Minibinder design against Enhancer of rudimentary homolog

The target is Enhancer of rudimentary homolog from Chlorella desiccata.

Target sequence: MAAKGGAQGAGNPPATNSHTIVLVQPTIDKYTRTFYDFGTLSEALAGICDLFENRLRELNRSSGLVELRYEVADLFRFVDSLPDLSMLILDPNSRQYKPFGKNFIKNQLFRHCQELRRE

Starting binder: SKKEEIMAIAKSLLEWAEKLLEETEIDDDVKSALKDIKGELENILEDLEEGGADEEKAAKLLEYILEALKGVFKQQ

Predicted starting complex, target first:
């Protein structure tokens, strides 16, 4: 038997390490719908932040601004402005995905941004 | 064909998502995600009919959606 002991009680919560699918429609054009898969919830949240920052860079390019400056509220308005944004998060115990919408995602983004500020 | 198989699966998942939206008390946040899933399934069907779809990517997403609908169903 090769099932050597995993570190009981030492790992991250399963939700932070869960495979996560992001479903997004980034514009009003329904043909822009797509998905991205990430190895963890944290990576998925970073991916959403990247979508927002790329949007800001695009706007800054046309306006000539060079620095990205924004608050968490700007990120939340971005999320609310998307026609669709959802997550499918793997529950490792059931091996099923659990779907979550914008409210869950904004709460997770708030925590994610707080963690980045500590660095 | 693989295309026809993928379309049949997408149609079945779409019917299931619609049934879940009608028959259960579902948290508003989860309901919003189910509506997004429904939209994605409709988009897959349209792309496949027009011949422009990436069939492998579509099949992968259908697997994720199936497991998500199972998860919602089990919560009921």
């Amino acid at each position: 038997m090769a099932a050597k002991g995993g570190a009981q009680g030492a790992g991250n919560p399963p939700a932070t390490n869960s495979h996560t699918i992001v479903l997004v429609q980034p514009t009003i054009d329904k043909y822009t719908r797509t998905f991205y898969d990430f190895g963890t919830l944290s990576e998925a949240l970073a991916g959403i932040c990247d979508l927002f920052e790329n949007r800001l860079r695009e706007l800054n390019r046309s306006s000539g601004l060079v620095e990205l400056r924004y608050e968490v509220a700007d990120l939340f308005r971005f999320v609310d402005s998307l026609p669709d944004l959802s997550m499918l998060i793997l529950d490792p115990n059931s091996r099923q995905y659990k779907p979550f919408g914008k409210n869950f995602i904004k709460n997770q983004l708030f925590r994610h941004c707080q963690e980045l500020r500590r660095e | 064909s693989k295309k026809e198989e993928i379309m049949a699966i997408a149609k079945s998942l779409l019917e299931w998502a619609e049934k879940l939206l009608e028959e259960t008390e579902i948290d508003d946040d989860v309901k919003s995600a189910l509506k997004d899933i429904k939209g994605e399934l409709e988009n897959i069907l349209e792309d496949l009919e027009e011949g422009g779809a990436d069939e492998e990517k579509a099949a992968k997403l259908l697997e994720y959606i199936l497991e998500a609908l199972k998860g919602v169903f089990k919560q009921q």

Every structure and every effect on binding described here comes from prediction, and none from measurement.

Round 1 changes the binder's D to G at position 29, and computed binding goes down sharply. In helix 2 of the starting design, D29 hydrogen bonds to the target backbone from G101 to F104, where a target helix begins. Aspartate suits the exposed amides at such a site, so losing it may explain why the variant cannot be placed reliably. The starting design remains the incumbent.

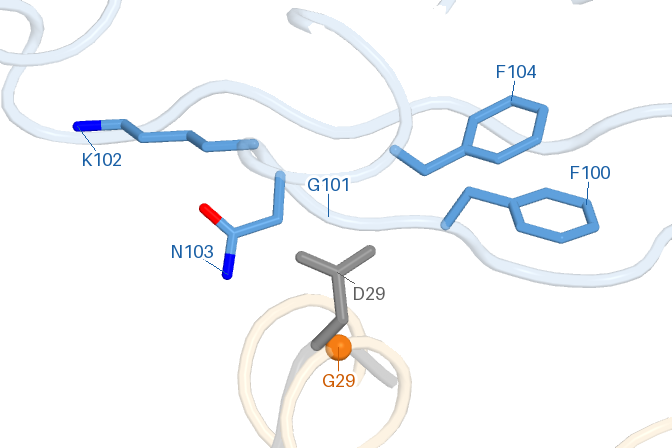
D to G at position 29 beside target F100 to F104, with the old side chain gray, the new residue orange and the target blue. Dashes in these pictures mark polar contacts in a single prediction; the text goes by what most predictions agree on, which may be fewer bonds.

Round 2 combines D to V at position 36 with E to N at position 67, and is predicted to strengthen binding greatly. D36 hydrogen bonds to target L85 and S86 but sits near the like charge of D84, whereas V36 rests against target P99 and F100. In helix 3, E67 only leans on target Y97, while N67 adds hydrogen bonds to the backbone of R95 and Y97. The binder shifts, its D29 leaving target G101 and its E40 reaching target S86. Less repulsion at 36 and better backbone pairing at 67 are both plausible causes, but neither is isolated. Both substitutions carry forward.

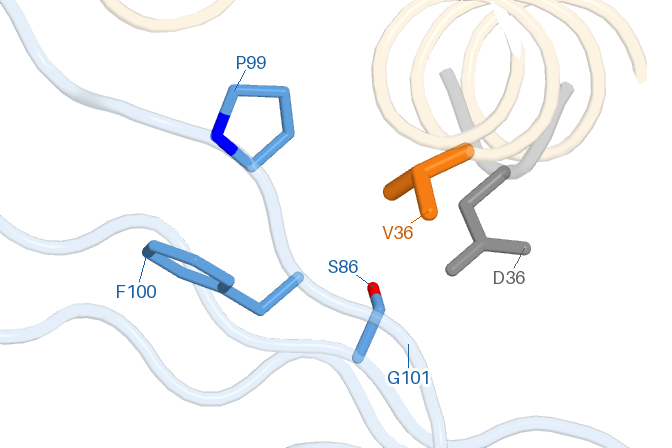
D to V at position 36 near target S86, P99 and F100, with the old binder laid onto the new pose.

Round 3, K to S at position 57, is expected to hurt badly. K57 hydrogen bonds to target T34 and lies against F35. Serine is probably too short to do both, and no dependable pose emerges. The incumbent stays.

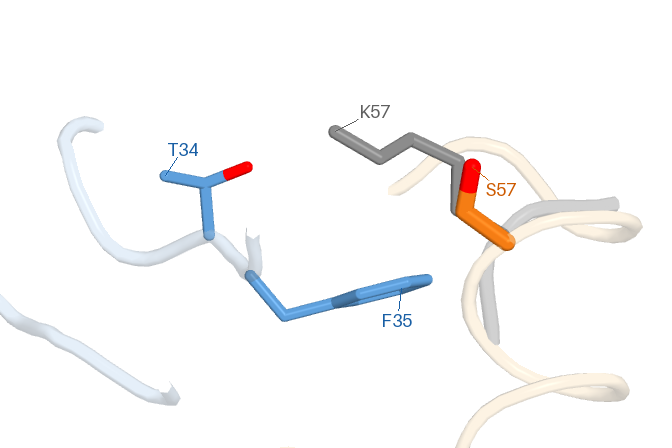
K to S at position 57, overlaid on the earlier pose beside target T34 and F35.

In round 4, L to N at position 61 sends computed binding steeply down. L61 nestles against target L23 and F35, a hydrophobic patch that likely offers a polar amide little in return for burial. The variant's placement is uncertain, and leucine is kept.

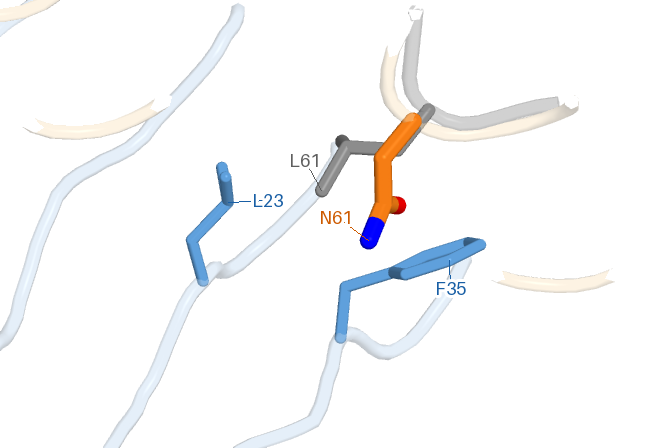
L to N at position 61, overlaid on the earlier pose beside target L23 and F35.

Round 5 substitutes E to V at position 50 and is predicted to weaken binding. E50 only grazes target K30 and Y31, and V50 grazes Y31 alone. Such faint contacts do not explain the decline, although lost attraction to the lysine could contribute. The substitution is dropped.

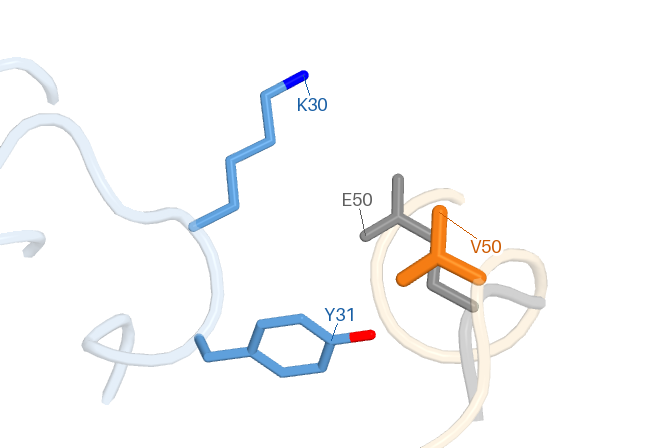
E to V at position 50, with target K30 and Y31.

Round 6 tries E to I at position 40, and computed binding falls a long way. E40 touches target L23 and hydrogen bonds to S86, despite lying near the negative D84. Isoleucine keeps only the L23 contact, suggesting that removing the repulsion does not make up for losing a polar partner. The incumbent holds.

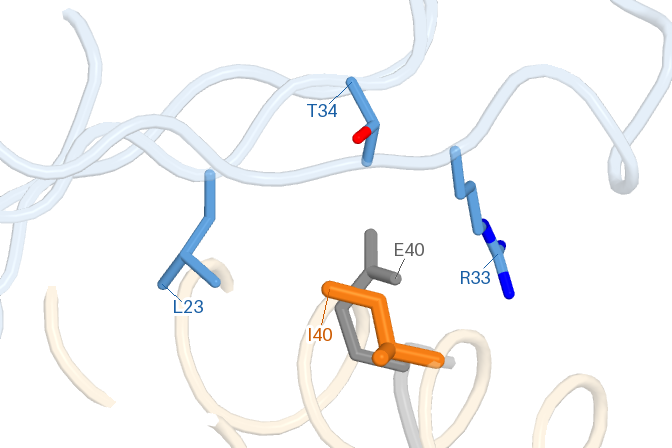
E to I at position 40 near target L23, R33 and T34, with the old binder laid onto the new pose.

Round 7 pairs V to M at position 36 with K to T at position 74, which together are expected to hurt severely. V36 sits against target P99 and F100, while K74 merely brushes target Q96. The longer methionine may crowd the interface, but with two substitutions and no trustworthy pose, the cause stays open. Neither is retained.

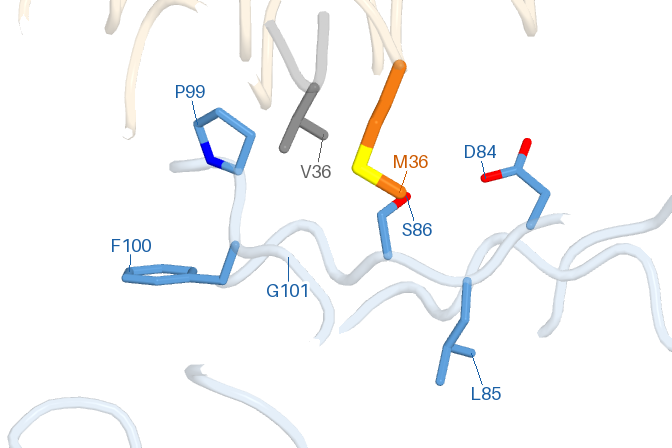
V to M at position 36, with target D84 to S86 and P99 to G101.

With E to V at position 40 in round 8, computed binding goes down. Valine gives up the contacts with target L23 and S86 and scarcely reaches R33, and binder K57 loses its hydrogen bond to target T34. This again points to a need for polarity, though the contacts do not show why valine costs less than isoleucine. The incumbent is unchanged.

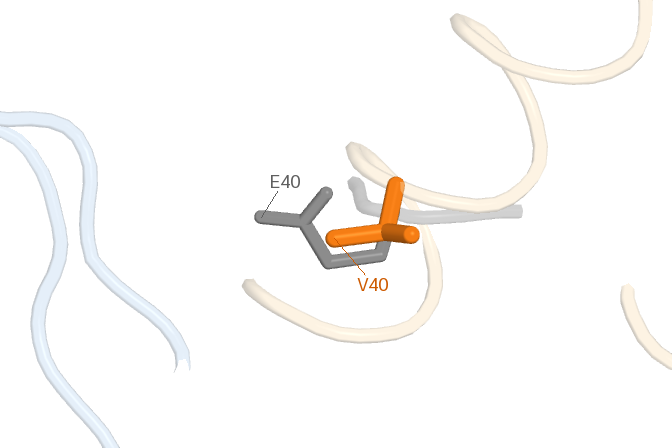
E to V at position 40, with the old binder laid onto the new pose and no target residue near enough to draw.

Round 9, A to I at position 33, is predicted to weaken binding greatly. The methyl group of A33 lies against target P99, where a branched side chain may have no room. The variant finds no convincing pose, so alanine stays.

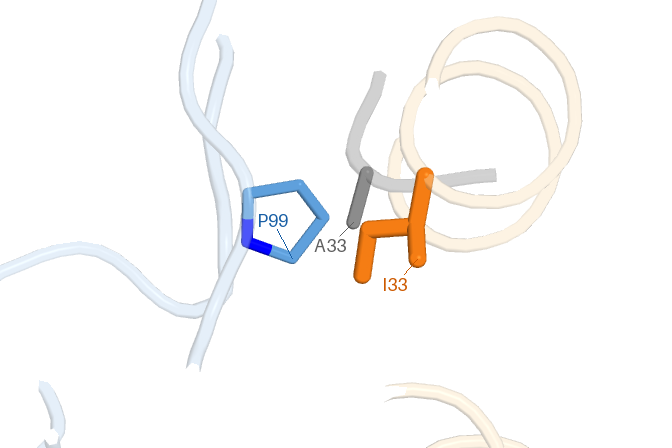
A to I at position 33, with target P99.

Round 10 brings D to N at position 27 together with L to R at position 61, and computed binding drops sharply. D27, in a loop, has no lasting contact with the target, whereas L61 covers target L23 and F35. A charge on that hydrophobic patch is the likelier cause, but the substitutions are not separated and the pose is unresolved. Both are discarded.

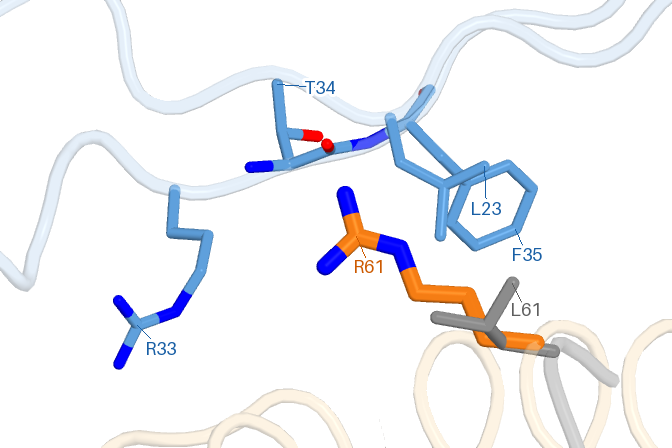
L to R at position 61, overlaid on the earlier pose beside target L23 and R33 to F35.

Round 11 makes D to L at position 29 and E to P at position 40, a pair expected to hurt a great deal. In the incumbent's pose, D29 has no stable target contact, and L29 finds none either. P40 still touches target L23 but lacks the S86 hydrogen bond, and the salt bridge from binder D47 to target R33 disappears. Proline may also distort helix 2, although its share of the loss is unknown. The incumbent stands.

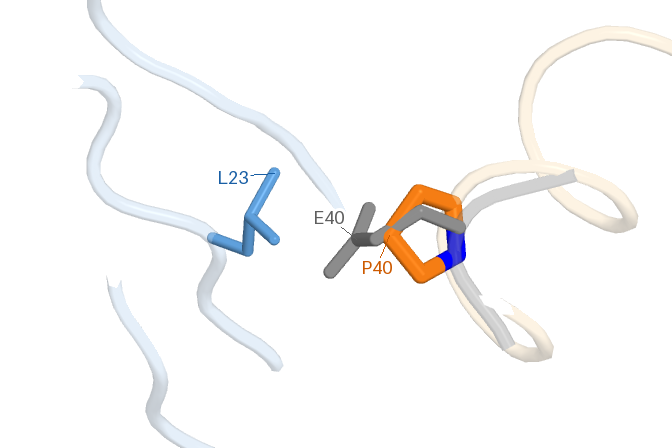
E to P at position 40 near target L23, with the old binder laid onto the new pose.

In round 12, L to Y at position 61 is predicted to weaken binding severely. Leucine's fit against target L23 and F35 gives way to a complex with no reliable arrangement. Taken with the asparagine and arginine variants, this suggests that the site selects for size as well as hydrophobicity. L61 remains.

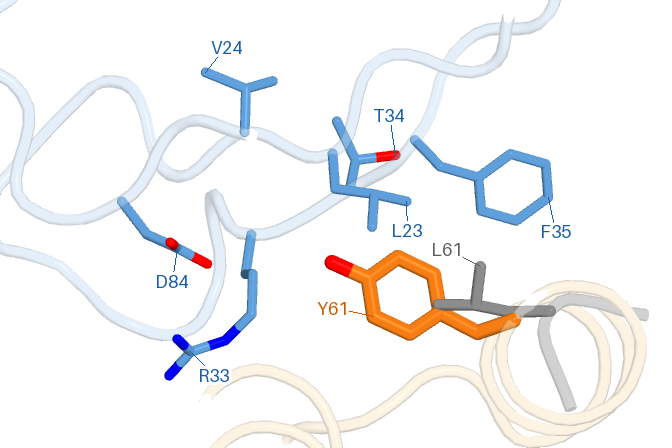
L to Y at position 61, with target L23, V24, R33 to F35 and D84.

Round 13 changes A to V at position 68, and computed binding goes far down. A68 touches target Y97, and valine extends this to L88 and P99. However, binder V36 and I37 leave target P99, and binder E40 loses its bond to target S86. Extra bulk on helix 3 seems to lever helix 2 out of place, and the substitution is set aside.

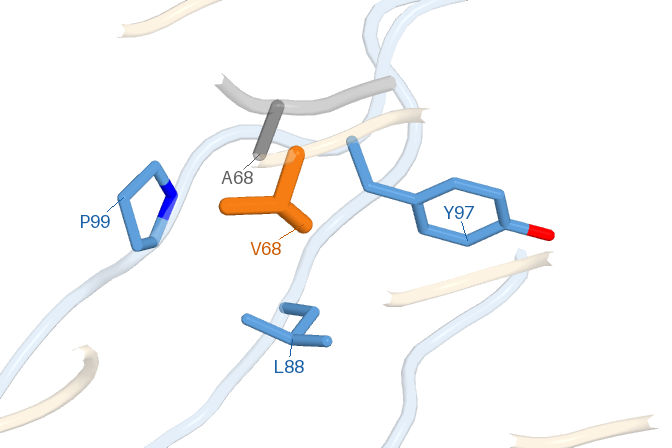
A to V at position 68, with target L88, Y97 and P99.

Round 14, G to Y at position 52, is expected to help greatly. The loop glycine hardly meets target Y31, while tyrosine settles against both K30 and Y31. Its ring probably adds buried surface at the edge of the interface without disturbing the other contacts. This design becomes the incumbent.

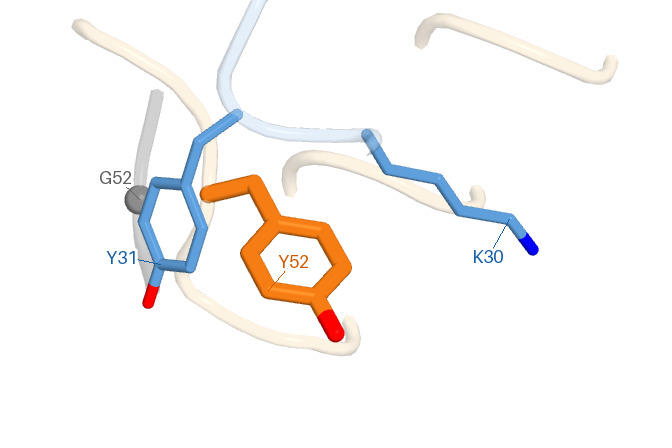
G to Y at position 52, with target K30 and Y31.

Round 15 substitutes G to N at position 71, and computed binding declines. G71, in helix 3, just skims target Q96. Asparagine rests on Q96 and hydrogen bonds to the backbone of Y97, while binder V72 gains contact with target P99. These added contacts do not account for the result, and glycine is kept.

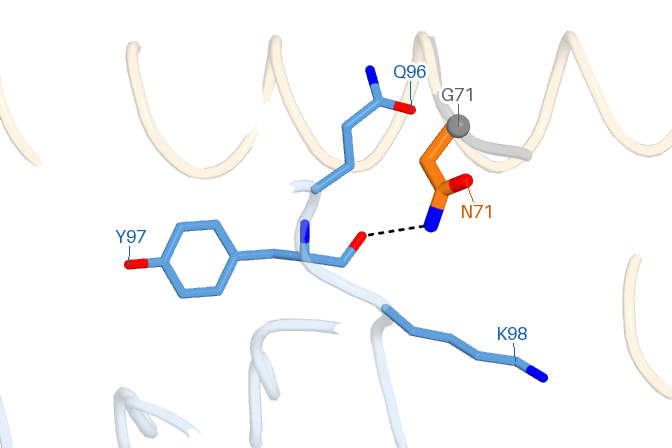
G to N at position 71, with target Q96, Y97 and K98.

In round 16, E to Q at position 40 is predicted to strengthen binding. Glutamine keeps the contact with target L23 and hydrogen bonds to the backbone of T34 in place of S86. The likely benefit is shedding the charge near target D84 while retaining side-chain hydrogen bonding, which isoleucine, valine and proline cannot offer. The pose shifts too: binder D29 bonds to the backbone of target G101 and N103 again, while binder V36 and I37 leave target P99. The substitution is kept.

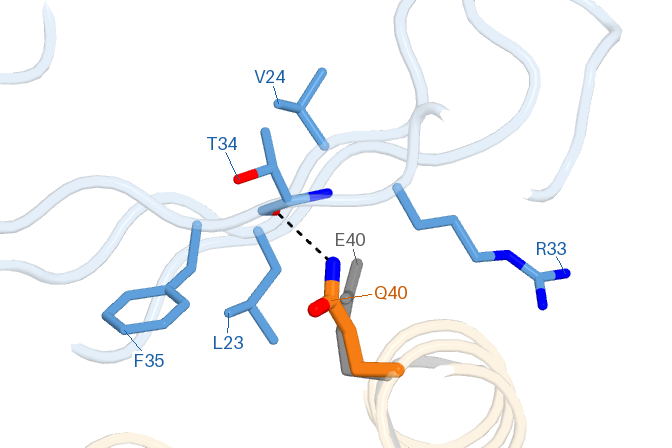
E to Q at position 40 near target L23, V24 and R33 to F35, with the old binder laid onto the new pose.

The best design overall carries D to V at position 36, E to Q at position 40, G to Y at position 52 and E to N at position 67. Its computed binding is far above that of the start, and its interface is predicted with confidence.

Final binder: SKKEEIMAIAKSLLEWAEKLLEETEIDDDVKSALKVIKGQLENILEDLEEGYADEEKAAKLLEYILNALKGVFKQQ

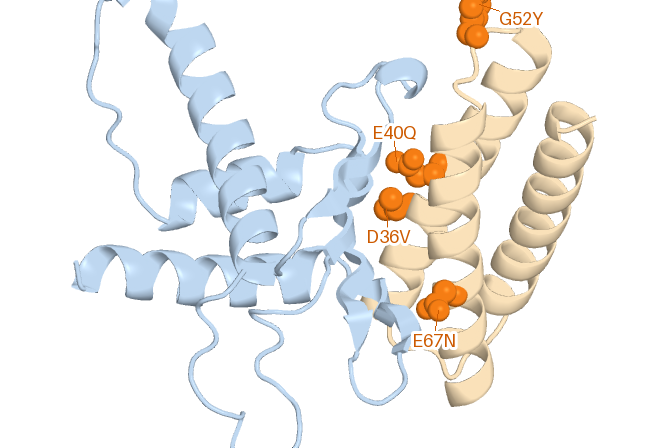
The whole final complex, with the target pale blue, the binder pale orange and the side chains that differ from the start as orange spheres.

The predictions favor a binder that lays two helices closely across the target's strands. On helix 3, they favor leucine at 61 against target F35 and lysine at 57 reaching target T34. Binder Y64 spans target H19, I21, F35 and Y97, and binder K60 forms a salt bridge with target D37, though neither position is varied here. Small residues are preferred where the surfaces approach: alanine at 33 by target P99, alanine at 68 by target L88 and Y97, and glycine at 71 by target Q96.

Near target D84, the predictions lean toward neutral side chains, with a hydrogen-bonding glutamine at 40 and a compact valine at 36, which ends up against target L23, D84 and S86. The support for V36 is shared with N67, whose amide suits the target backbone at R95 and Y97. Aspartate at 29 suits the start of the target helix. Tyrosine at 52 is favored too, although its contacts with target K30 and Y31 are not among the main ones in the final pose.

The predictions argue against a polar, charged or bulkier residue at 61, a short one at 57, glycine at 29, valine at 50, a nonpolar residue at 40, and added bulk at 33, 68 or 71. As positions 68 and 71 show, a substitution can make more local contacts and still lower computed binding.